# Nanobody design against a Bacteroides F5/8 type C domain-containing protein

The target is an F5/8 type C domain-containing protein from Bacteroides.

Target sequence: MLVDGLQGDDNYRSGRYIGLYGQNFDAIIDLQETKEISSVSLGTYLVPGDYIFGLTGLEIYGSNDGSAYSKIASKTIPVLEKGSKNNVLKRDTVSFGKTKARYVRIIGKNTPVLPKWHPGAGKRTYLFLDEITID

Starting nanobody, numbered sequentially: QVQLQESGGGLVQAGGSLRLSCAASGTIDGPNLMGWYRQAPGKEREFVATITRGGNPIYADSVKGRFTISRDNAKNTVYLQMNSLKPEDTAVYYCAVLLFRRLGDRYWGQGTQVTVSS

Predicted starting complex, target first:
Amino acid sequence: MLVDGLQGDDNYRSGRYIGLYGQNFDAIIDLQETKEISSVSLGTYLVPGDYIFGLTGLEIYGSNDGSAYSKIASKTIPVLEKGSKNNVLKRDTVSFGKTKARYVRIIGKNTPVLPKWHPGAGKRTYLFLDEITID
Amino acid sequence: QVQLQESGGGLVQAGGSLRLSCAASGTIDGPNLMGWYRQAPGKEREFVATITRGGNPIYADSVKGRFTISRDNAKNTVYLQMNSLKPEDTAVYYCAVLLFRRLGDRYWGQGTQVTVSS
Repeated sequence: MLVDGLQGDDNYRSGRYIGLYGQNFDAIIDLQETKEISSVSLGTYLVPGDYIFGLTGLEIYGSNDGSAYSKIASKTIPVLEKGSKNNVLKRDTVSFGKTKARYVRIIGKNTPVLPKWHPGAGKRTYLFLDEITID
Repeated sequence: QVQLQESGGGLVQAGGSLRLSCAASGTIDGPNLMGWYRQAPGKEREFVATITRGGNPIYADSVKGRFTISRDNAKNTVYLQMNSLKPEDTAVYYCAVLLFRRLGDRYWGQGTQVTVSS
């Protein structure tokens, strides 16, 4: 579980990256006080040749007391298709109406296995996430 | 425990070329990214390019077609060939290594200055 504080002009900006193997991302971020938020963004690496696949979904939950969480938003992200893009670092962003929260739980659903079109089909994927922001 | 040393920066006229090198000390196992970021005065550090151990590059849009990243895994060294340089490419260029770990910070080099004059 990752907890980090406010940085720069954002309500929250992580200075770190997260590497996961065959797992979803699931972290709670403590904003240190109740703040109005309207988006969550994550940098995601897509490098299919190195088994690095991105997210297939994002779910955002908020809480003011750290124990009672309500769903704020979710987004489905299409599974990477054969030949769709060259290697890329992209931002996956979920925008939502202004919401008050101190604790923000972010669930990033991985691509659990390499898709059938991939030479390594069925093997676990790597998920590289870079710089989480909450605005 | 990865230490990085950049080289190859300098002063060049617009339209010119430079080649940056960054040697890493230590063994890098598993999935990883080596790459380059840059920081101009008064601005945040920004992504330029990365390359995986398998040789698969990612470029920022602002440098695609002009910059080429490569790596020599035997020497633990990453290179950035910068062609068609513009004054807006002026910055301190930092080498970075991202090792695949559950939670990590980038390993950073000390930086090398690139100055592109008109």

All structures and outcomes here are computed predictions, not experimental measurements.

Trial 1. The CDR1 mutation Leu33Ile underperforms the starting design in silico. Leu33 rests against the target's Tyr45 and Phe128, whereas the variant cannot be placed reliably. Isoleucine is equally hydrophobic but branches closer to the backbone, so shape probably matters on this aromatic surface.

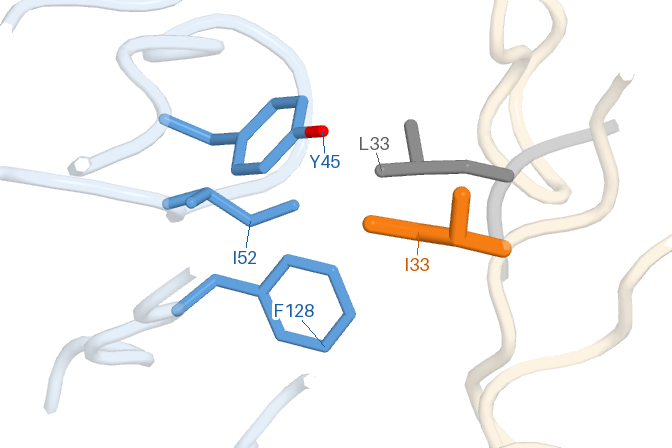
Leu33Ile near target Tyr45, Ile52 and Phe128, with the old side chain gray, the new one orange and target residues blue. Dashes in these pictures mark polar contacts in a single prediction; the discussion ignores those that don't recur across predictions.

Trial 2. With Gly54Pro and Asn56Asp in CDR2, predicted affinity falls sharply. The Gly54 backbone and Asn56 both hydrogen-bond to target Asp50, and Asn56 also contacts target Val47. The variant's binding mode is uncertain. Proline removes a backbone donor and aspartate brings negative charge toward Asp50, so either could be responsible.

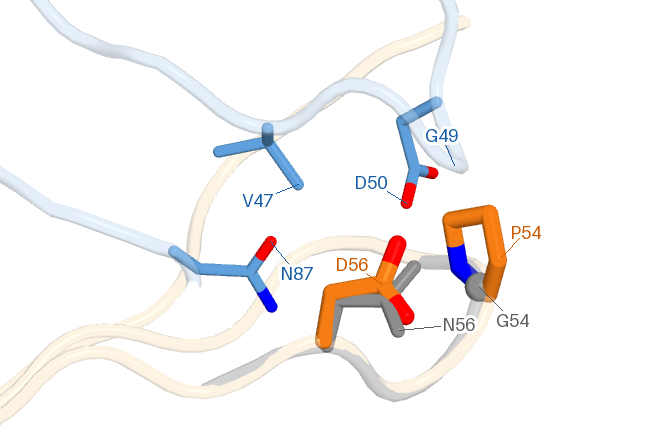
Gly54Pro and Asn56Asp near target Val47, Gly49 and Asp50.

Trial 3. Thr52Asn, in CDR2, is predicted to be strongly deleterious. Thr52 lies against target Val47 and Asp50 and hydrogen-bonds to the latter. No dependable complex emerges with asparagine, which may be unable to match threonine's combination of a short polar reach and a nonpolar methyl group.

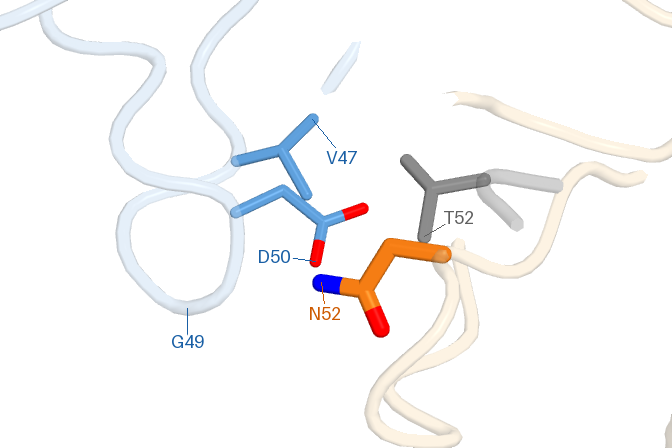
Thr52Asn near target Val47, Gly49 and Asp50.

Trial 4. Leu33Ile returns with Arg53Phe, Asn56Arg and Pro57Gln in CDR2, and the variant greatly underperforms in silico. Arg53 has no consistent partner and Pro57 only grazes target Asn87, but Leu33 and Asn56 make the contacts already described. The new complex is poorly defined. Ile33 is unfavorable alone, and the others' contributions cannot be separated.

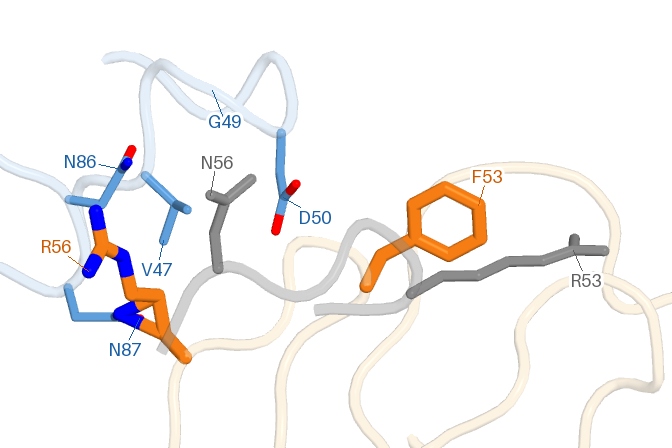
Arg53Phe and Asn56Arg near target Val47, Asp50 and Asn87.

Trial 5. Combining Leu33Trp with Leu99Asp, Arg101Pro and Leu103Phe in CDR3 makes predicted affinity fall steeply. Originally, the backbones of Leu99 and Arg101 bond to target Tyr17 and Gly19 respectively, and Leu103 touches target Arg16. The variant has no reliable placement. Tryptophan may crowd the aromatic surface, or proline may distort CDR3.

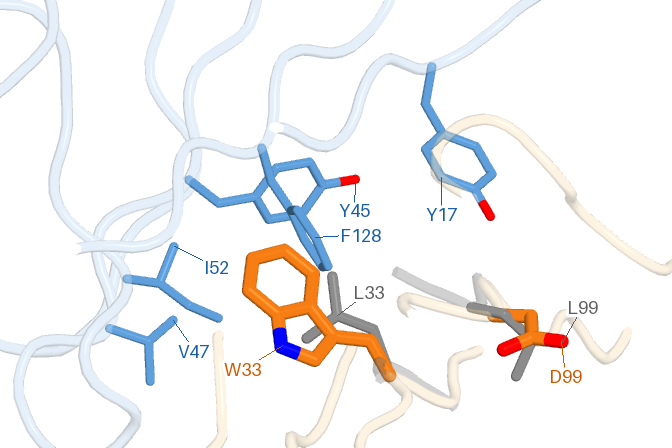
Leu33Trp and Leu99Asp near target Tyr17, Tyr45 and Phe128.

Trial 6. Phe100Leu, in CDR3, outperforms the starting design in silico and is carried forward as the running best. Leucine keeps phenylalanine's contacts with target Gly19, Leu20, Tyr126 and Phe128, giving up Tyr21. The binder's Leu99 trades its bond to Tyr17 for a main-chain bond with Gly19, while its Ile58 loses contact with target Leu89. The smaller side chain may let CDR3 settle more comfortably against the strand containing Gly19.

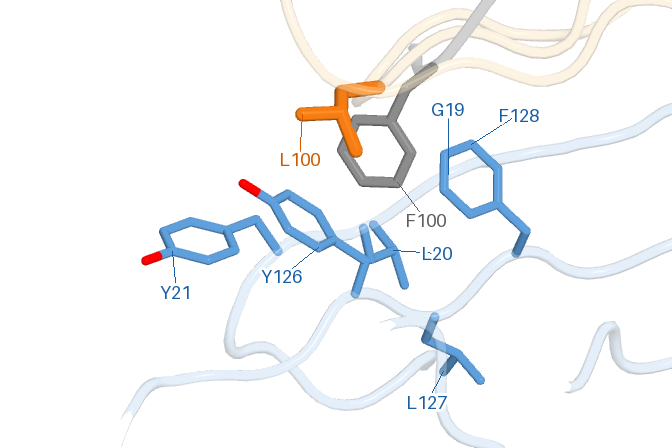
Phe100Leu near target Gly19, Leu20, Tyr21, Tyr126 and Phe128.

Trial 7. Arg101Tyr is predicted to be highly deleterious. Arg101 meets target Gly19 backbone to backbone, and with tyrosine the nanobody's position becomes uncertain. That bond does not explain a side-chain preference, though a bulky ring may be hard to accommodate.

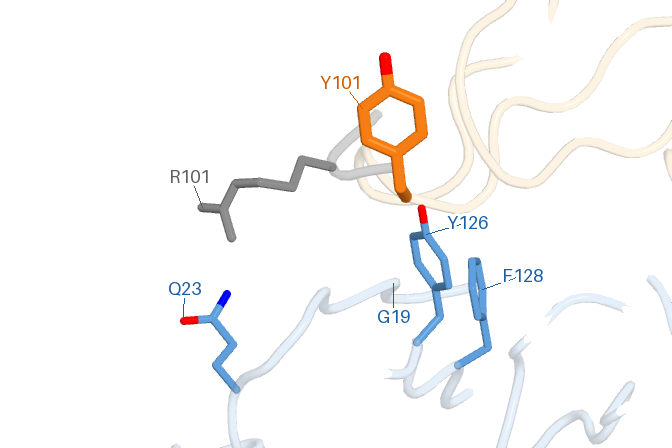
Arg101Tyr near target Gly19, Gln23, Tyr126 and Phe128.

Trial 8. Arg101Ser is predicted to be neutral, so the running best keeps arginine. Serine preserves the main-chain bond with target Gly19, suggesting that neither arginine's length nor its charge is needed.

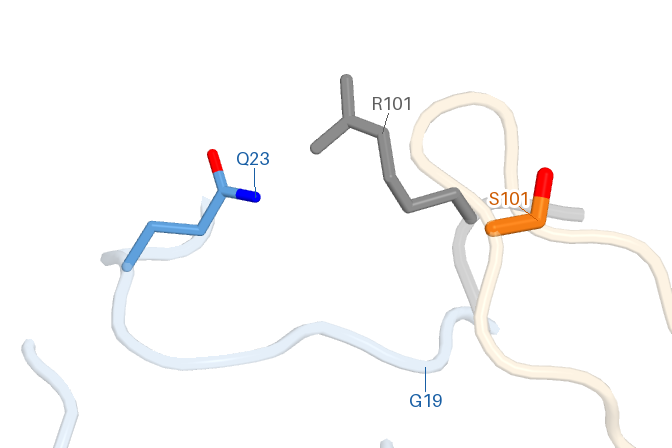
Arg101Ser near target Gly19 and Gln23.

Trial 9. Gly54Gln, Asn56Arg, Arg101Pro and Gly104Ser together lower predicted affinity substantially. In the running best, Gly54 only brushes target Asp50, and Gly104 in CDR3 skims target Arg16 and Tyr17. Asn56 and Arg101 bond to Asp50 and Gly19 respectively. The variant's contacts cannot be assigned with confidence, but lost glycine flexibility or a rigid proline could disturb these loops.

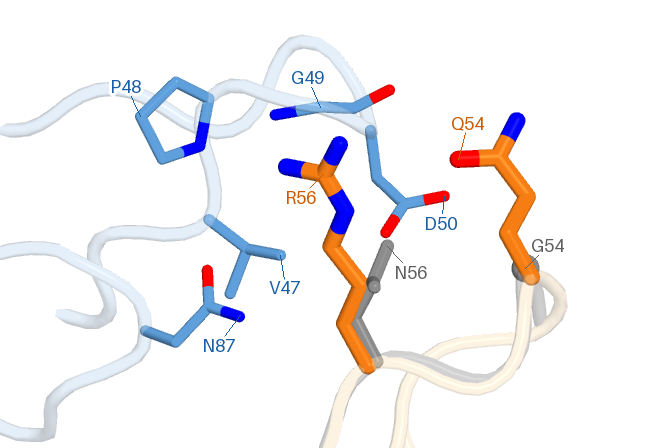
Gly54Gln and Asn56Arg near target Val47, Gly49 and Asp50.

Trial 10. Leu98Met in CDR3, paired with the reversion Leu100Phe, falls far short of the running best in silico. Leu98 nestles against target Tyr17, Tyr45 and Phe128, the last of which Leu100 also contacts. No convincing complex results. The starting design has a defined interface with Phe100 and differs from this variant only at position 98, which suggests that flexible methionine fits these rings less well than leucine.

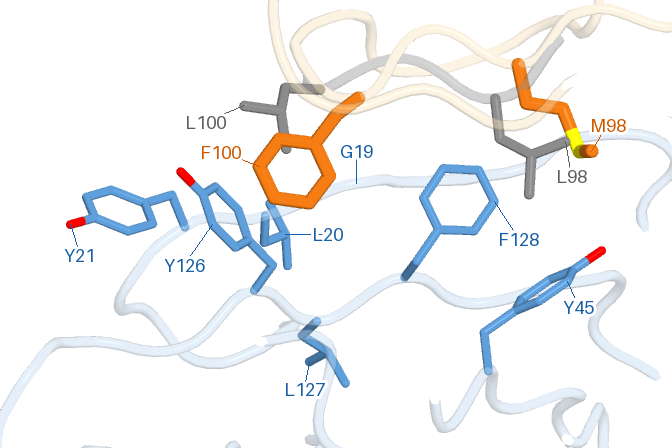
Leu98Met and Leu100Phe near target Leu20, Tyr45, Tyr126 and Phe128.

Trial 11. For Leu33Val with Arg101Asn, predicted affinity drops markedly. Neither the packing on target Tyr45 and Phe128 nor the bond to target Gly19 can be confirmed in the variant. Valine branches early like isoleucine and is shorter still, making it a plausible but unproven cause.

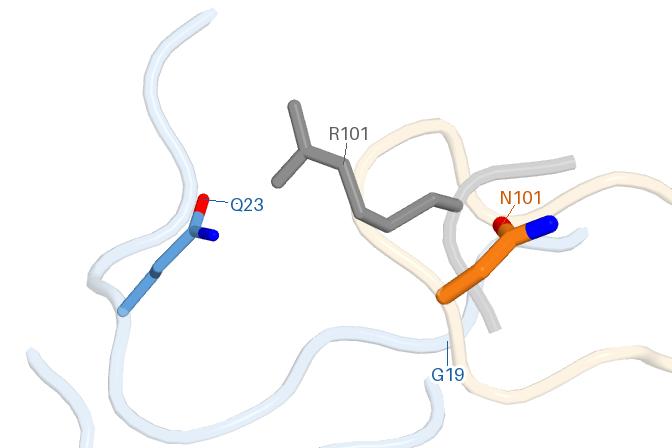
Arg101Asn near target Gly19 and Gln23.

Trial 12. The CDR3 mutations Arg101Lys, Arg102Tyr, Gly104Ser and Asp105Ile underperform in silico. Ser104 improves on glycine's glancing contacts, packing against target Ile18 and bonding to the Gly19 backbone. However, Lys101, Tyr102 and Ile105 find no lasting partners, and positions 99 and 101 both lose their main-chain bonds to Gly19. That loss probably outweighs the gain.

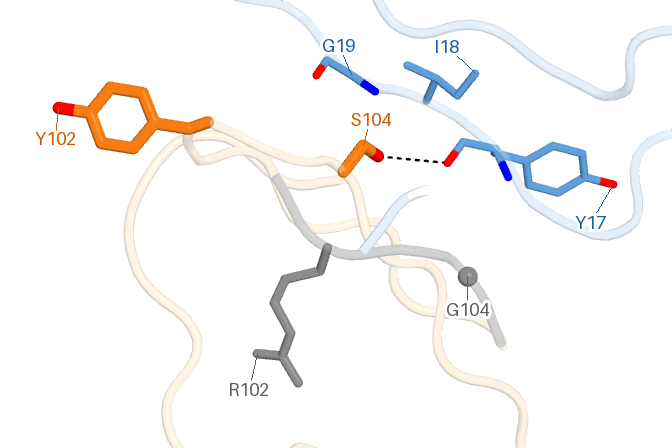
Arg102Tyr and Gly104Ser near target Tyr17, Ile18 and Gly19.

Trial 13. Pro31Asn in CDR1, together with Arg101Asn, is predicted to be beneficial, and both enter the running best. Pro31 touches target Tyr126. Asn31 keeps that contact, reaches target Ile52 and hydrogen-bonds to the backbone of target Asp50. Asn101 retains the Gly19 bond. The new contacts point to position 31, though it is not tested alone, and the tolerance of Asn101 strengthens the case against Val33 in trial 11.

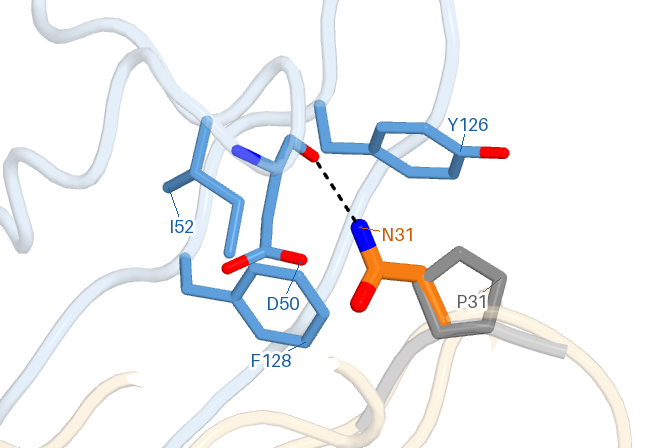
Pro31Asn near target Asp50, Ile52, Tyr126 and Phe128.

Trial 14. Gly54Ala, Pro57Thr, Gly104Val and Arg106Leu underperform by a wide margin in silico. The first three positions have only marginal contacts, but Arg106 in CDR3 lies against target Gly15 and Arg16 and bonds to the Gly15 backbone. The variant cannot be positioned with confidence. Leucine's side chain cannot make that bond, and replacing the glycines may strain the loops.

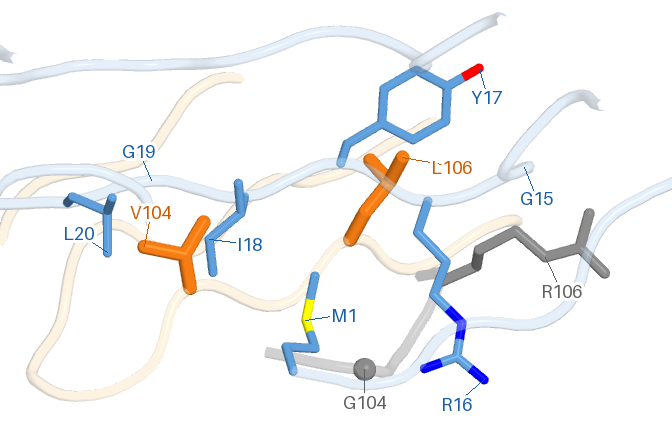
Gly104Val and Arg106Leu near target Gly15, Arg16 and Tyr17.

Trial 15. With Asn31Met, Thr50His, Asn56Leu and Leu99Ile, predicted affinity rises, and all four join the running best. Met31 gives up a hydrogen bond but packs against target Asp50, Ile52, Tyr126 and Phe128. In CDR2, His50 sits against target Tyr45, which threonine hardly reaches, and Leu56 exchanges its bond to Asp50 for broader packing across target Val47, Gly49 and Asp50. Ile99 keeps the Gly19 bond. Elsewhere, the binder's Phe47 gains Tyr45, Leu103 contacts target Arg16 and Asp105 forms a salt bridge with that arginine, while Thr52 loses its packing on Asp50. More extensive packing plausibly outweighs the lost hydrogen bonds, but no single mutation can be credited.

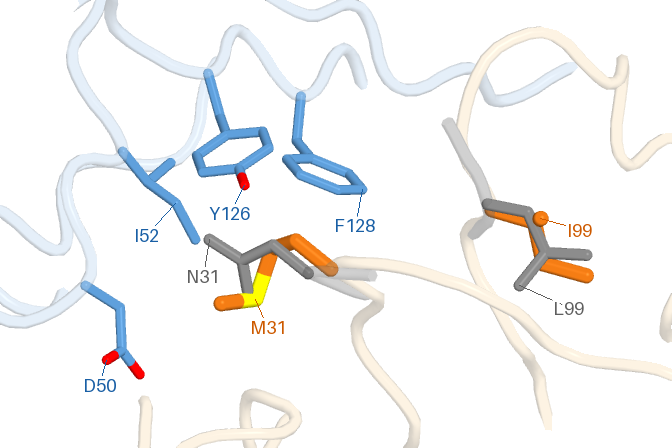
Asn31Met and Leu99Ile, with target Asp50, Ile52, Tyr126 and Phe128.

The best design overall carries Pro31Met, Thr50His, Asn56Leu, Leu99Ile, Phe100Leu and Arg101Asn. It far outperforms the starting design in silico, and its interface is predicted with confidence.

Final nanobody: QVQLQESGGGLVQAGGSLRLSCAASGTIDGMNLMGWYRQAPGKEREFVAHITRGGLPIYADSVKGRFTISRDNAKNTVYLQMNSLKPEDTAVYYCAVLILNRLGDRYWGQGTQVTVSS

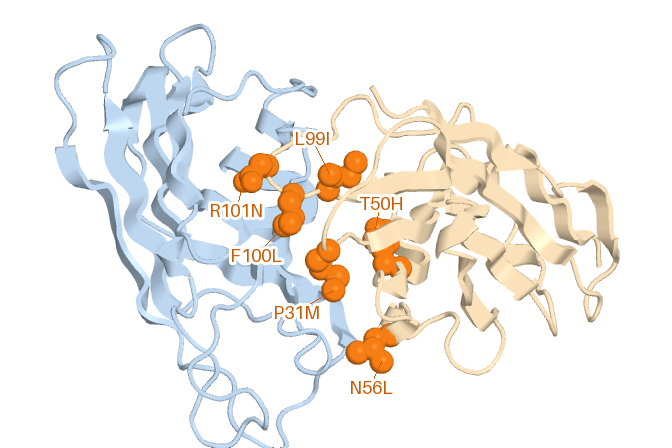
The final complex, with the target pale blue, the binder pale orange and side chains that differ from the start as orange spheres.

The predictions favor a binder that covers the target's Tyr17, Tyr45, Tyr126 and Phe128 with well-fitted hydrophobic side chains: leucines at binder positions 33, 98 and 100, accompanied by Met31 and His50. They also favor CDR3 main-chain bonds from positions 99 and 101 to target Gly19. Position 101 accepts arginine, serine or asparagine, the last also bonding to target Gln23 in the final model. In CDR2, Thr52 supplies a short hydrogen-bonding side chain for target Asp50, while Leu56 and Ile58 cover target Val47. Around this core, the binder's Tyr37 bonds to target Tyr45 and Asp130, and its acidic Glu44 and Asp105 pair with target Arg13 and Arg16.

The clearest substitutions to avoid are Ile33, Asn52 and Tyr101, followed by Met98. Charged residues at 56, proline at 101 and replacements of Gly54 or Gly104 are also disfavored in the predictions, but only in combinations that leave their individual effects unresolved.